The target was PP_4590, a YcgL domain-containing protein. Its binding site was a stretch of strands bearing aromatic and aliphatic side chains, bordered by loops with charged residues and prolines.

Target sequence: MKRICSIYKSPRKNEMYLYVLKADGLERVPEGLLPFFGTPVHAFDLVLTPERKLAREDITKVLENLESQGYHLQMPPLEDEYIEHLPEELLRRNDPV

Starting antibody Fv: VH: EVQLVQSGAEVKKPGASVKVSCKASGYTISDFNMHWVRQAPGQGLEWIGYIEVGSGKPTYRRKFQGRVTMTADTSTSTVYMELSSLRSEDTAVYYCAREPFIIKIILYWGQGTLVTVSS VL: DVQVTQSPSSLSASVGDRVTITCRSSQSLIDSAGINLLSWYLHKPGKAPQLLIYEGSKRLSGVPDRFSGSGSGTDFTLTISSLQPEDFATYYCQQDYSDLPTFGQGTKVEIK

Residues are numbered sequentially along each chain, not by an antibody scheme. At the start, the heavy-chain CDR-H3 loop lay against target Ile7, Tyr17, Tyr19, Phe44 and Leu46, while the light chain met target Phe44, its strand neighbours and Arg52.

Each variant was built on the current lead, the best design so far, and compared with it. All structures and changes in binding here were predicted, not measured.

## Variant 1: heavy-chain 107, light-chain 54

This variant changed heavy-chain leucine 107 to tyrosine and light-chain tyrosine 54 to tryptophan. Leu107 only grazed target Phe44, whereas Tyr54 rested against it and hydrogen-bonded to the backbone of target Asp45.

Computed binding fell sharply, and no reliable pose emerged. Larger rings may have crowded target Phe44, though either swap could have been responsible.

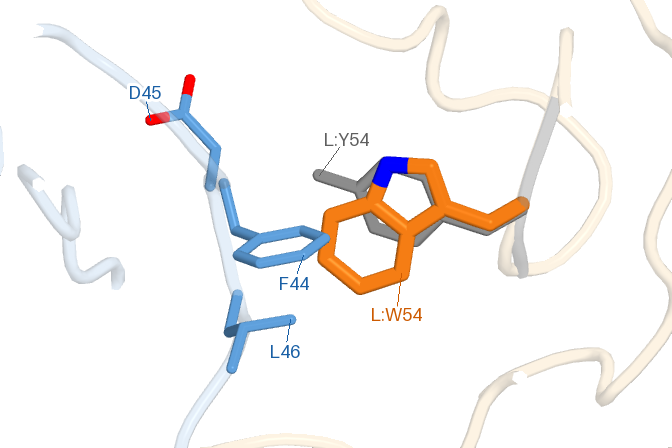
Light-chain tyrosine 54 (gray) to tryptophan (orange), laid onto the earlier design's pose, with target Phe44, Asp45 and Leu46 in blue. Throughout, dashed lines are the polar contacts of just the one model drawn; the discussion ignores those that don't recur across predictions.

## Variant 2: heavy-chain 100

Swapping heavy-chain proline 100 to serine altered a CDR-H3 residue that sat against target Phe44.

The variant was expected to be a much stronger binder and became the current lead. Serine kept that contact, light-chain Ile35 reached target Arg52, and light-chain Ser61 lost a hydrogen bond to the backbone of target Ala43. Replacing the rigid ring with a small side chain may have let the loop settle better.

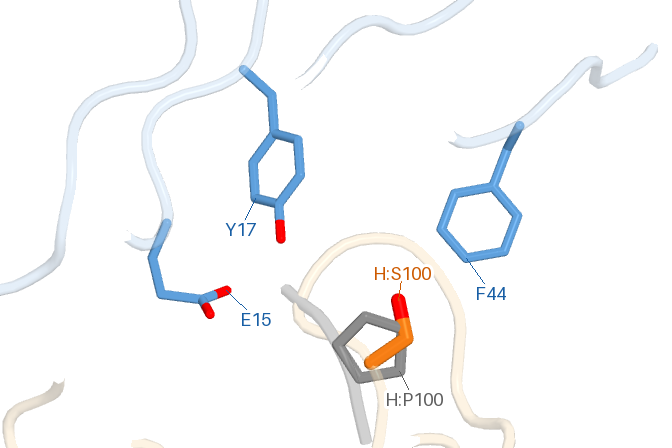
Heavy-chain proline 100 to serine, with target Glu15, Tyr17 and Phe44.

## Variant 3: heavy-chain 103

Next came heavy-chain isoleucine 103 to glutamine, at a position touching target Phe44 and Leu46.

The predicted effect was strongly negative, and the antibody could not be placed with confidence. A polar amide was probably a poor partner for those oily side chains.

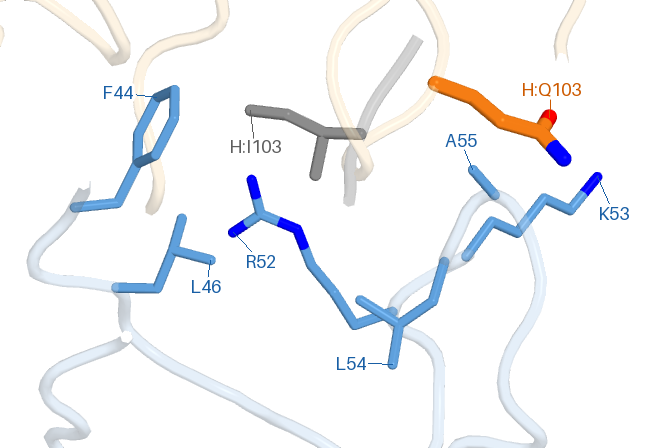
Heavy-chain isoleucine 103 to glutamine, with target residues including Phe44, Leu46 and Arg52.

## Variant 4: heavy-chain 102

Here the swap was heavy-chain isoleucine 102 to alanine. The isoleucine nestled among target Ile7, Tyr17, Tyr19 and Phe44, and its backbone hydrogen-bonded to that of target Ala55.

Computed binding dropped steeply. Alanine retained only the Phe44 contact and the backbone bond. It likely left a hydrophobic pocket underfilled, and new CDR-H1 contacts with target Glu15 and Arg56 did not compensate.

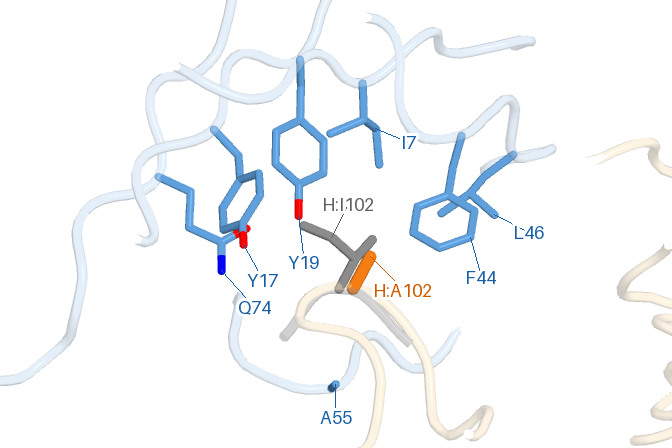
Heavy-chain isoleucine 102 to alanine, with target residues including Ile7, Tyr17, Tyr19 and Phe44.

## Variant 5: heavy-chain 100

This variant took heavy-chain serine 100 to valine, where the serine touched target Phe44.

It was expected to be a far weaker binder. Valine still met Phe44, but heavy-chain Ile102 and Ile103 lost contact with it. Since both valine and proline trailed serine, the loop seemed to prefer something small or polar here.

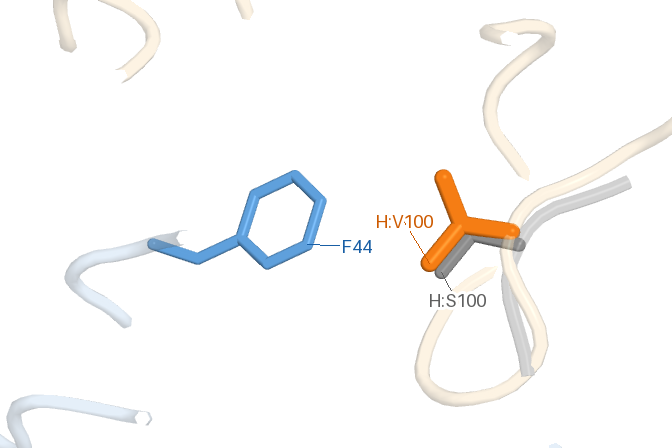
Heavy-chain serine 100 to valine, beside target Phe44.

## Variant 6: light-chain 60

In CDR-L2, light-chain leucine 60 to tryptophan replaced another side chain leaning on target Phe44.

The predicted effect was large and negative. Tryptophan touched Phe44, while heavy-chain Ser100, Ile103 and Ile105 no longer did. The bulky indole probably disturbed the way both chains shared that ring.

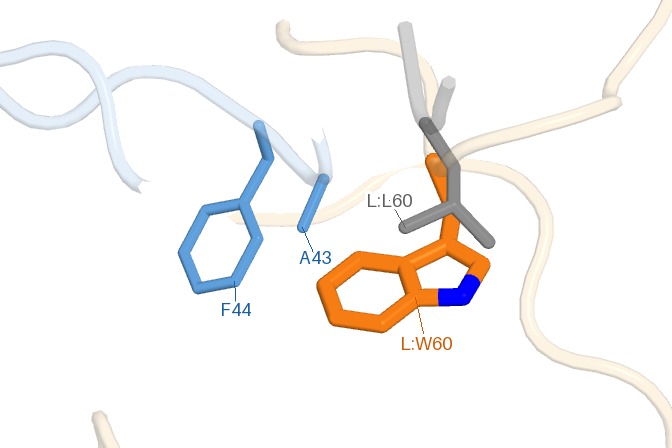
Light-chain leucine 60 to tryptophan, with target Ala43 and Phe44.

## Variant 7: heavy-chain 26, light-chain 60

Heavy-chain glycine 26 to serine was paired with light-chain leucine 60 to tryptophan. The glycine's backbone hydrogen-bonded to target Asn14, and the leucine contacted target Phe44.

Computed binding went far down. Ser26 merely brushed Asn14, and although Trp60 met Phe44, heavy-chain Ser100 and Ile103 lost it. Tryptophan alone had already caused a large drop, so the serine's contribution remained unclear.

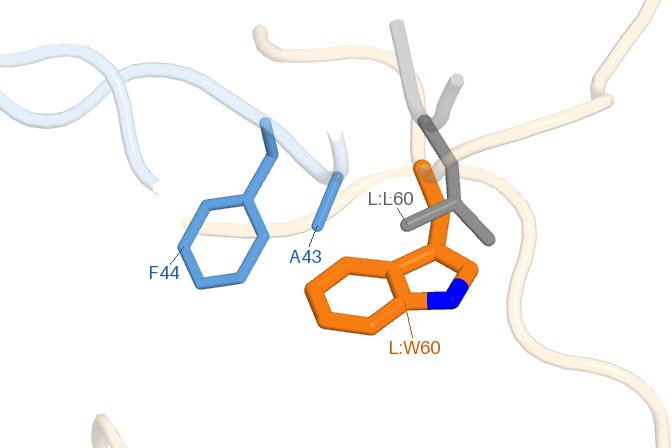
Light-chain leucine 60 to tryptophan in the paired variant, with target Ala43 and Phe44.

## Variant 8: light-chain 32

The swap of light-chain serine 32 to aspartate involved a CDR-L1 residue in glancing contact with target Glu51.

Computed binding held about level, and the current lead stayed. Aspartate was similarly peripheral, perhaps too loosely engaged with the glutamate for their like charges to matter.

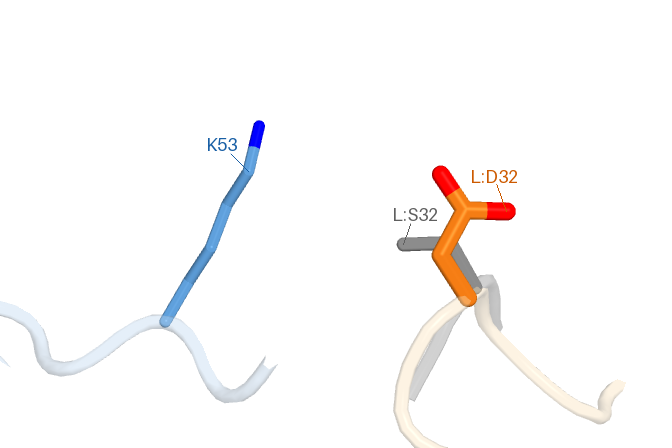
Light-chain serine 32 to aspartate, with target Lys53.

## Variant 9: heavy-chain 30, light-chain 55

This variant combined heavy-chain serine 30 to arginine with light-chain glutamate 55 to tyrosine. Ser30 had no consistent target contact, while Glu55 formed a salt bridge with target Arg52.

A much weaker binder was predicted, with no dependable pose. Removing the charge that paired with Arg52 was a plausible cause, but the added arginine could not be ruled out.

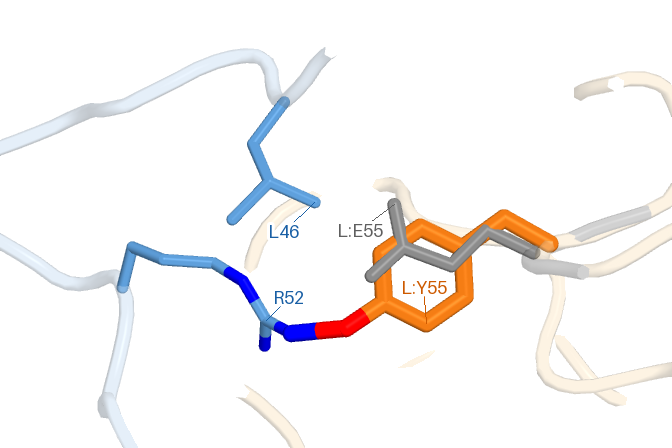
Light-chain glutamate 55 to tyrosine, with target Leu46 and Arg52.

## Variant 10: heavy-chain 30

Heavy-chain serine 30 to alanine changed only that CDR-H1 residue, which had no regular partner on the target.

The predicted effect was roughly neutral, and the swap was not kept. Alanine made no lasting contact either, suggesting that the serine's hydroxyl contributed little.

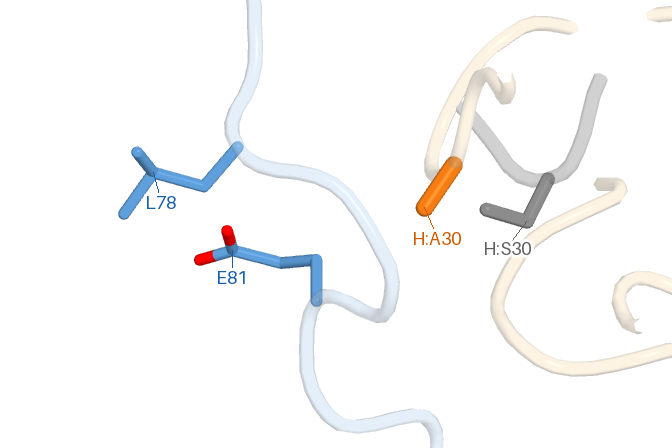
Heavy-chain serine 30 to alanine, with target Leu78 and Glu81.

## Variant 11: heavy-chain 102

Changing heavy-chain isoleucine 102 to leucine moved a branch on the side chain seated among target Ile7, Tyr17, Tyr19 and Phe44.

Computed binding fell a long way. Leucine kept all those partners and the backbone bond to target Ala55, but heavy-chain Ser100 and Ile103 lost Phe44 as heavy-chain Leu107 gained it. Together with the alanine result, this suggested that the pocket needed isoleucine's shape as well as its volume.

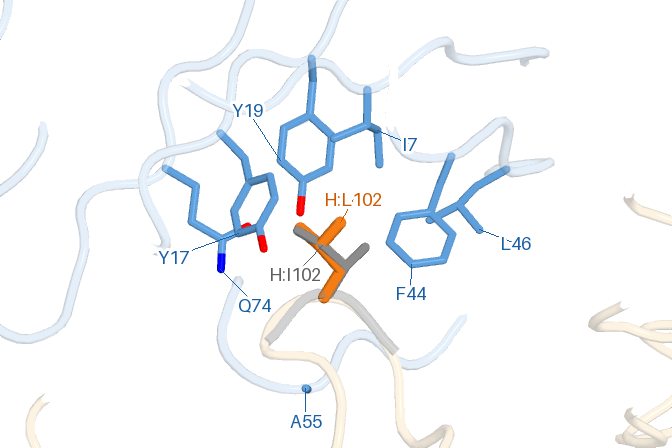
Heavy-chain isoleucine 102 to leucine, with target residues including Ile7, Tyr17, Tyr19 and Phe44.

## Variant 12: light-chain 35 and 55

The swaps were light-chain isoleucine 35 to threonine and light-chain glutamate 55 to serine. Both original residues engaged target Arg52, Ile35 through packing and Glu55 through a salt bridge.

The variant was expected to be a weaker binder. Thr35 hydrogen-bonded to Arg52, while Ser55 had no stable contact. A neutral hydrogen bond apparently could not replace the charge pairing and packing together.

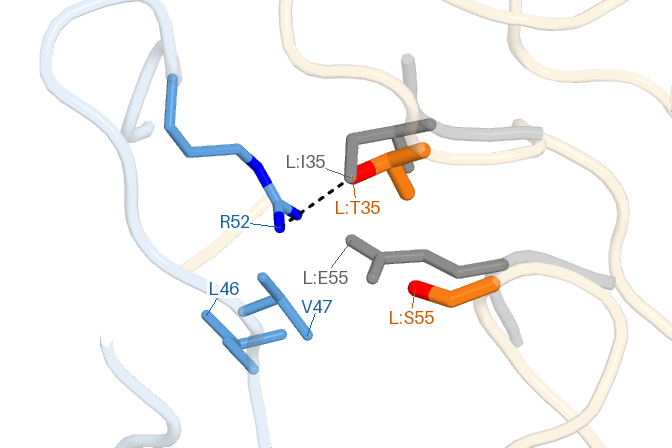
Light-chain isoleucine 35 to threonine and glutamate 55 to serine, with target Leu46, Val47 and Arg52.

## Variant 13: heavy-chain 31 and 101

Heavy-chain aspartate 31 to phenylalanine came with heavy-chain phenylalanine 101 to tyrosine. Asp31 formed a salt bridge with target Arg56 and touched target Pro77. Phe101 lay against target Glu15, Tyr17, Arg56, Gln74 and Pro77, its backbone hydrogen-bonding to Gln74.

Computed binding went up, making this the current lead. Phe31 rested on target Arg56, Pro77 and Leu78, and its backbone hydrogen-bonded to Arg56. Tyr101 kept the old ring's packing partners but hydrogen-bonded to the backbone of target Met75 instead. Better coverage of these loops may have outweighed the lost salt bridge, though neither swap was tested alone.

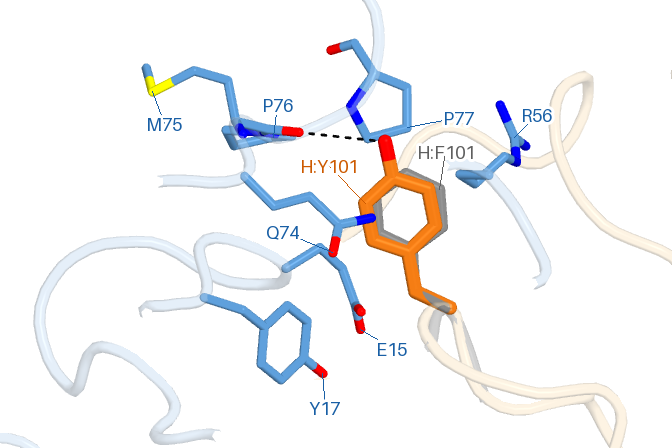
Heavy-chain phenylalanine 101 to tyrosine, with target residues including Tyr17, Gln74, Met75 and Pro77.

## Variant 14: heavy-chain 101 and 103

This variant changed heavy-chain tyrosine 101 to valine and heavy-chain isoleucine 103 to leucine. Tyr101 contacted target Glu15, Tyr17, Arg56, Gln74, Met75 and Pro77, while Ile103 touched target Phe44 and Leu46.

The predicted effect was heavily negative. Leu103 kept its partners, but Val101 reached only Tyr17 and Arg56. Valine may have been too short, although altered branching at position 103 could also have mattered.

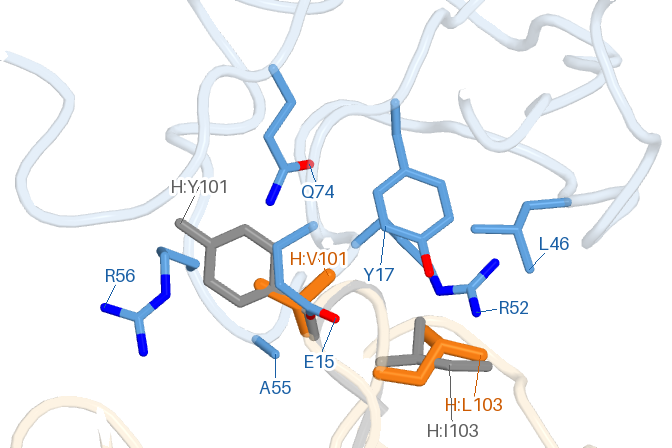
Heavy-chain tyrosine 101 to valine and isoleucine 103 to leucine, with target residues including Tyr17, Leu46 and Arg56.

## Variant 15: heavy-chain 101

Heavy-chain tyrosine 101 to leucine replaced the same broadly packed ring, along with its hydrogen bond to the backbone of target Met75.

Computed binding was essentially unchanged, so the current lead kept tyrosine. Leucine touched target Tyr17 and Arg56 and, unlike valine, Pro77. Sufficient hydrophobic reach seemed to matter more here than an aromatic ring or the hydrogen bond.

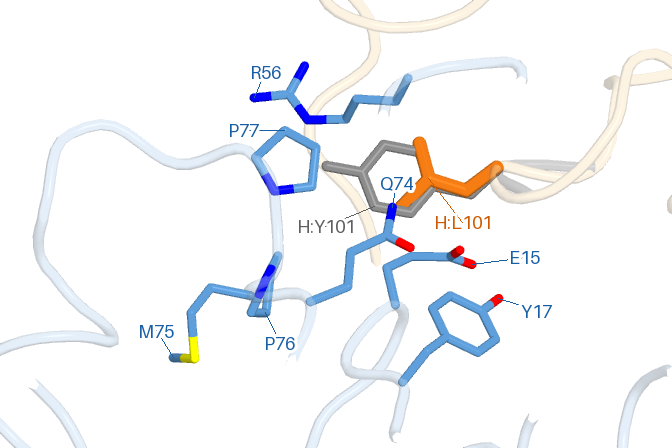
Heavy-chain tyrosine 101 to leucine, with target residues including Tyr17, Arg56, Met75 and Pro77.

## Variant 16: light-chain 58

In CDR-L2, light-chain lysine 58 to phenylalanine changed a residue lying against target Asp45.

This variant was expected to be a stronger binder and became the current lead. Phenylalanine kept the Asp45 contact and added target Val47. The lysine had shown no salt bridge, so the ring probably gained nonpolar packing at little cost.

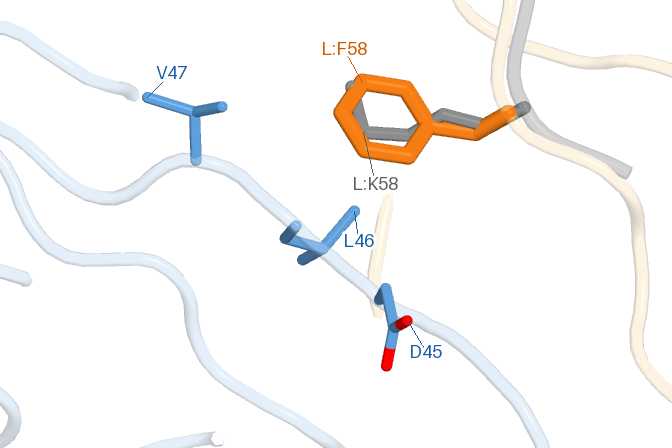
Light-chain lysine 58 to phenylalanine, with target Asp45, Leu46 and Val47.

## The best design

Variant 16 ranked highest, with a confidently modelled interface and computed binding far above the start. It carried heavy-chain Phe31, Ser100 and Tyr101, plus light-chain Phe58.

Final sequence: VH: EVQLVQSGAEVKKPGASVKVSCKASGYTISFFNMHWVRQAPGQGLEWIGYIEVGSGKPTYRRKFQGRVTMTADTSTSTVYMELSSLRSEDTAVYYCARESYIIKIILYWGQGTLVTVSS VL: DVQVTQSPSSLSASVGDRVTITCRSSQSLIDSAGINLLSWYLHKPGKAPQLLIYEGSFRLSGVPDRFSGSGSGTDFTLTISSLQPEDFATYYCQQDYSDLPTFGQGTKVEIK

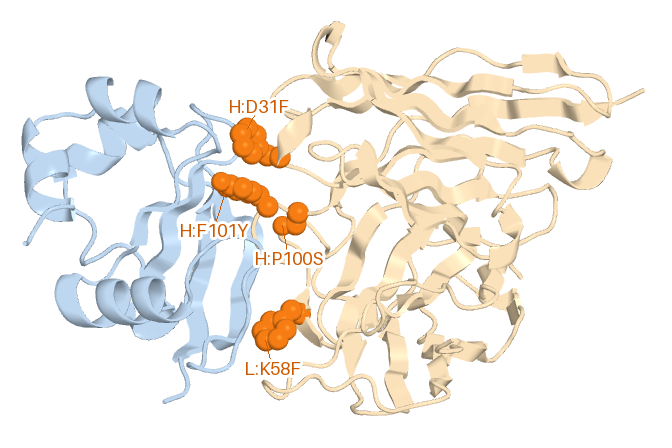
The final complex, with the target in pale blue, the antibody in pale orange and side chains that differ from the start as orange spheres.

## What this target wanted

The predictions favored a closely fitted hydrophobic centre. Heavy-chain Ile102 filled the pocket formed by target Ile7, Tyr17, Tyr19 and Phe44, while heavy-chain Ile103 and Ile105 and light-chain Tyr54 and Leu60 surrounded target Phe44. At heavy-chain 100, small, polar serine did best, and at heavy-chain 101, tyrosine or leucine served about equally.

Around that centre, the favored design kept salt bridges from light-chain Glu55 to target Arg52 and from heavy-chain Arg98, which was never varied, to target Glu15. The rim had room for aromatic rings, at light-chain 58 and, as part of a paired swap, at heavy-chain 31. Modest swaps at heavy-chain 30 and light-chain 32 made little difference.

The predictions argued against shrinking or reshaping heavy-chain Ile102, putting a polar amide at heavy-chain 103, using proline or valine at heavy-chain 100, or forcing tryptophan into light-chain 60. Both variants lacking light-chain Glu55 also fell behind, though each carried another swap. Near target Phe44, the preferred side chains were generally those that made their own contact while leaving room for their neighbours.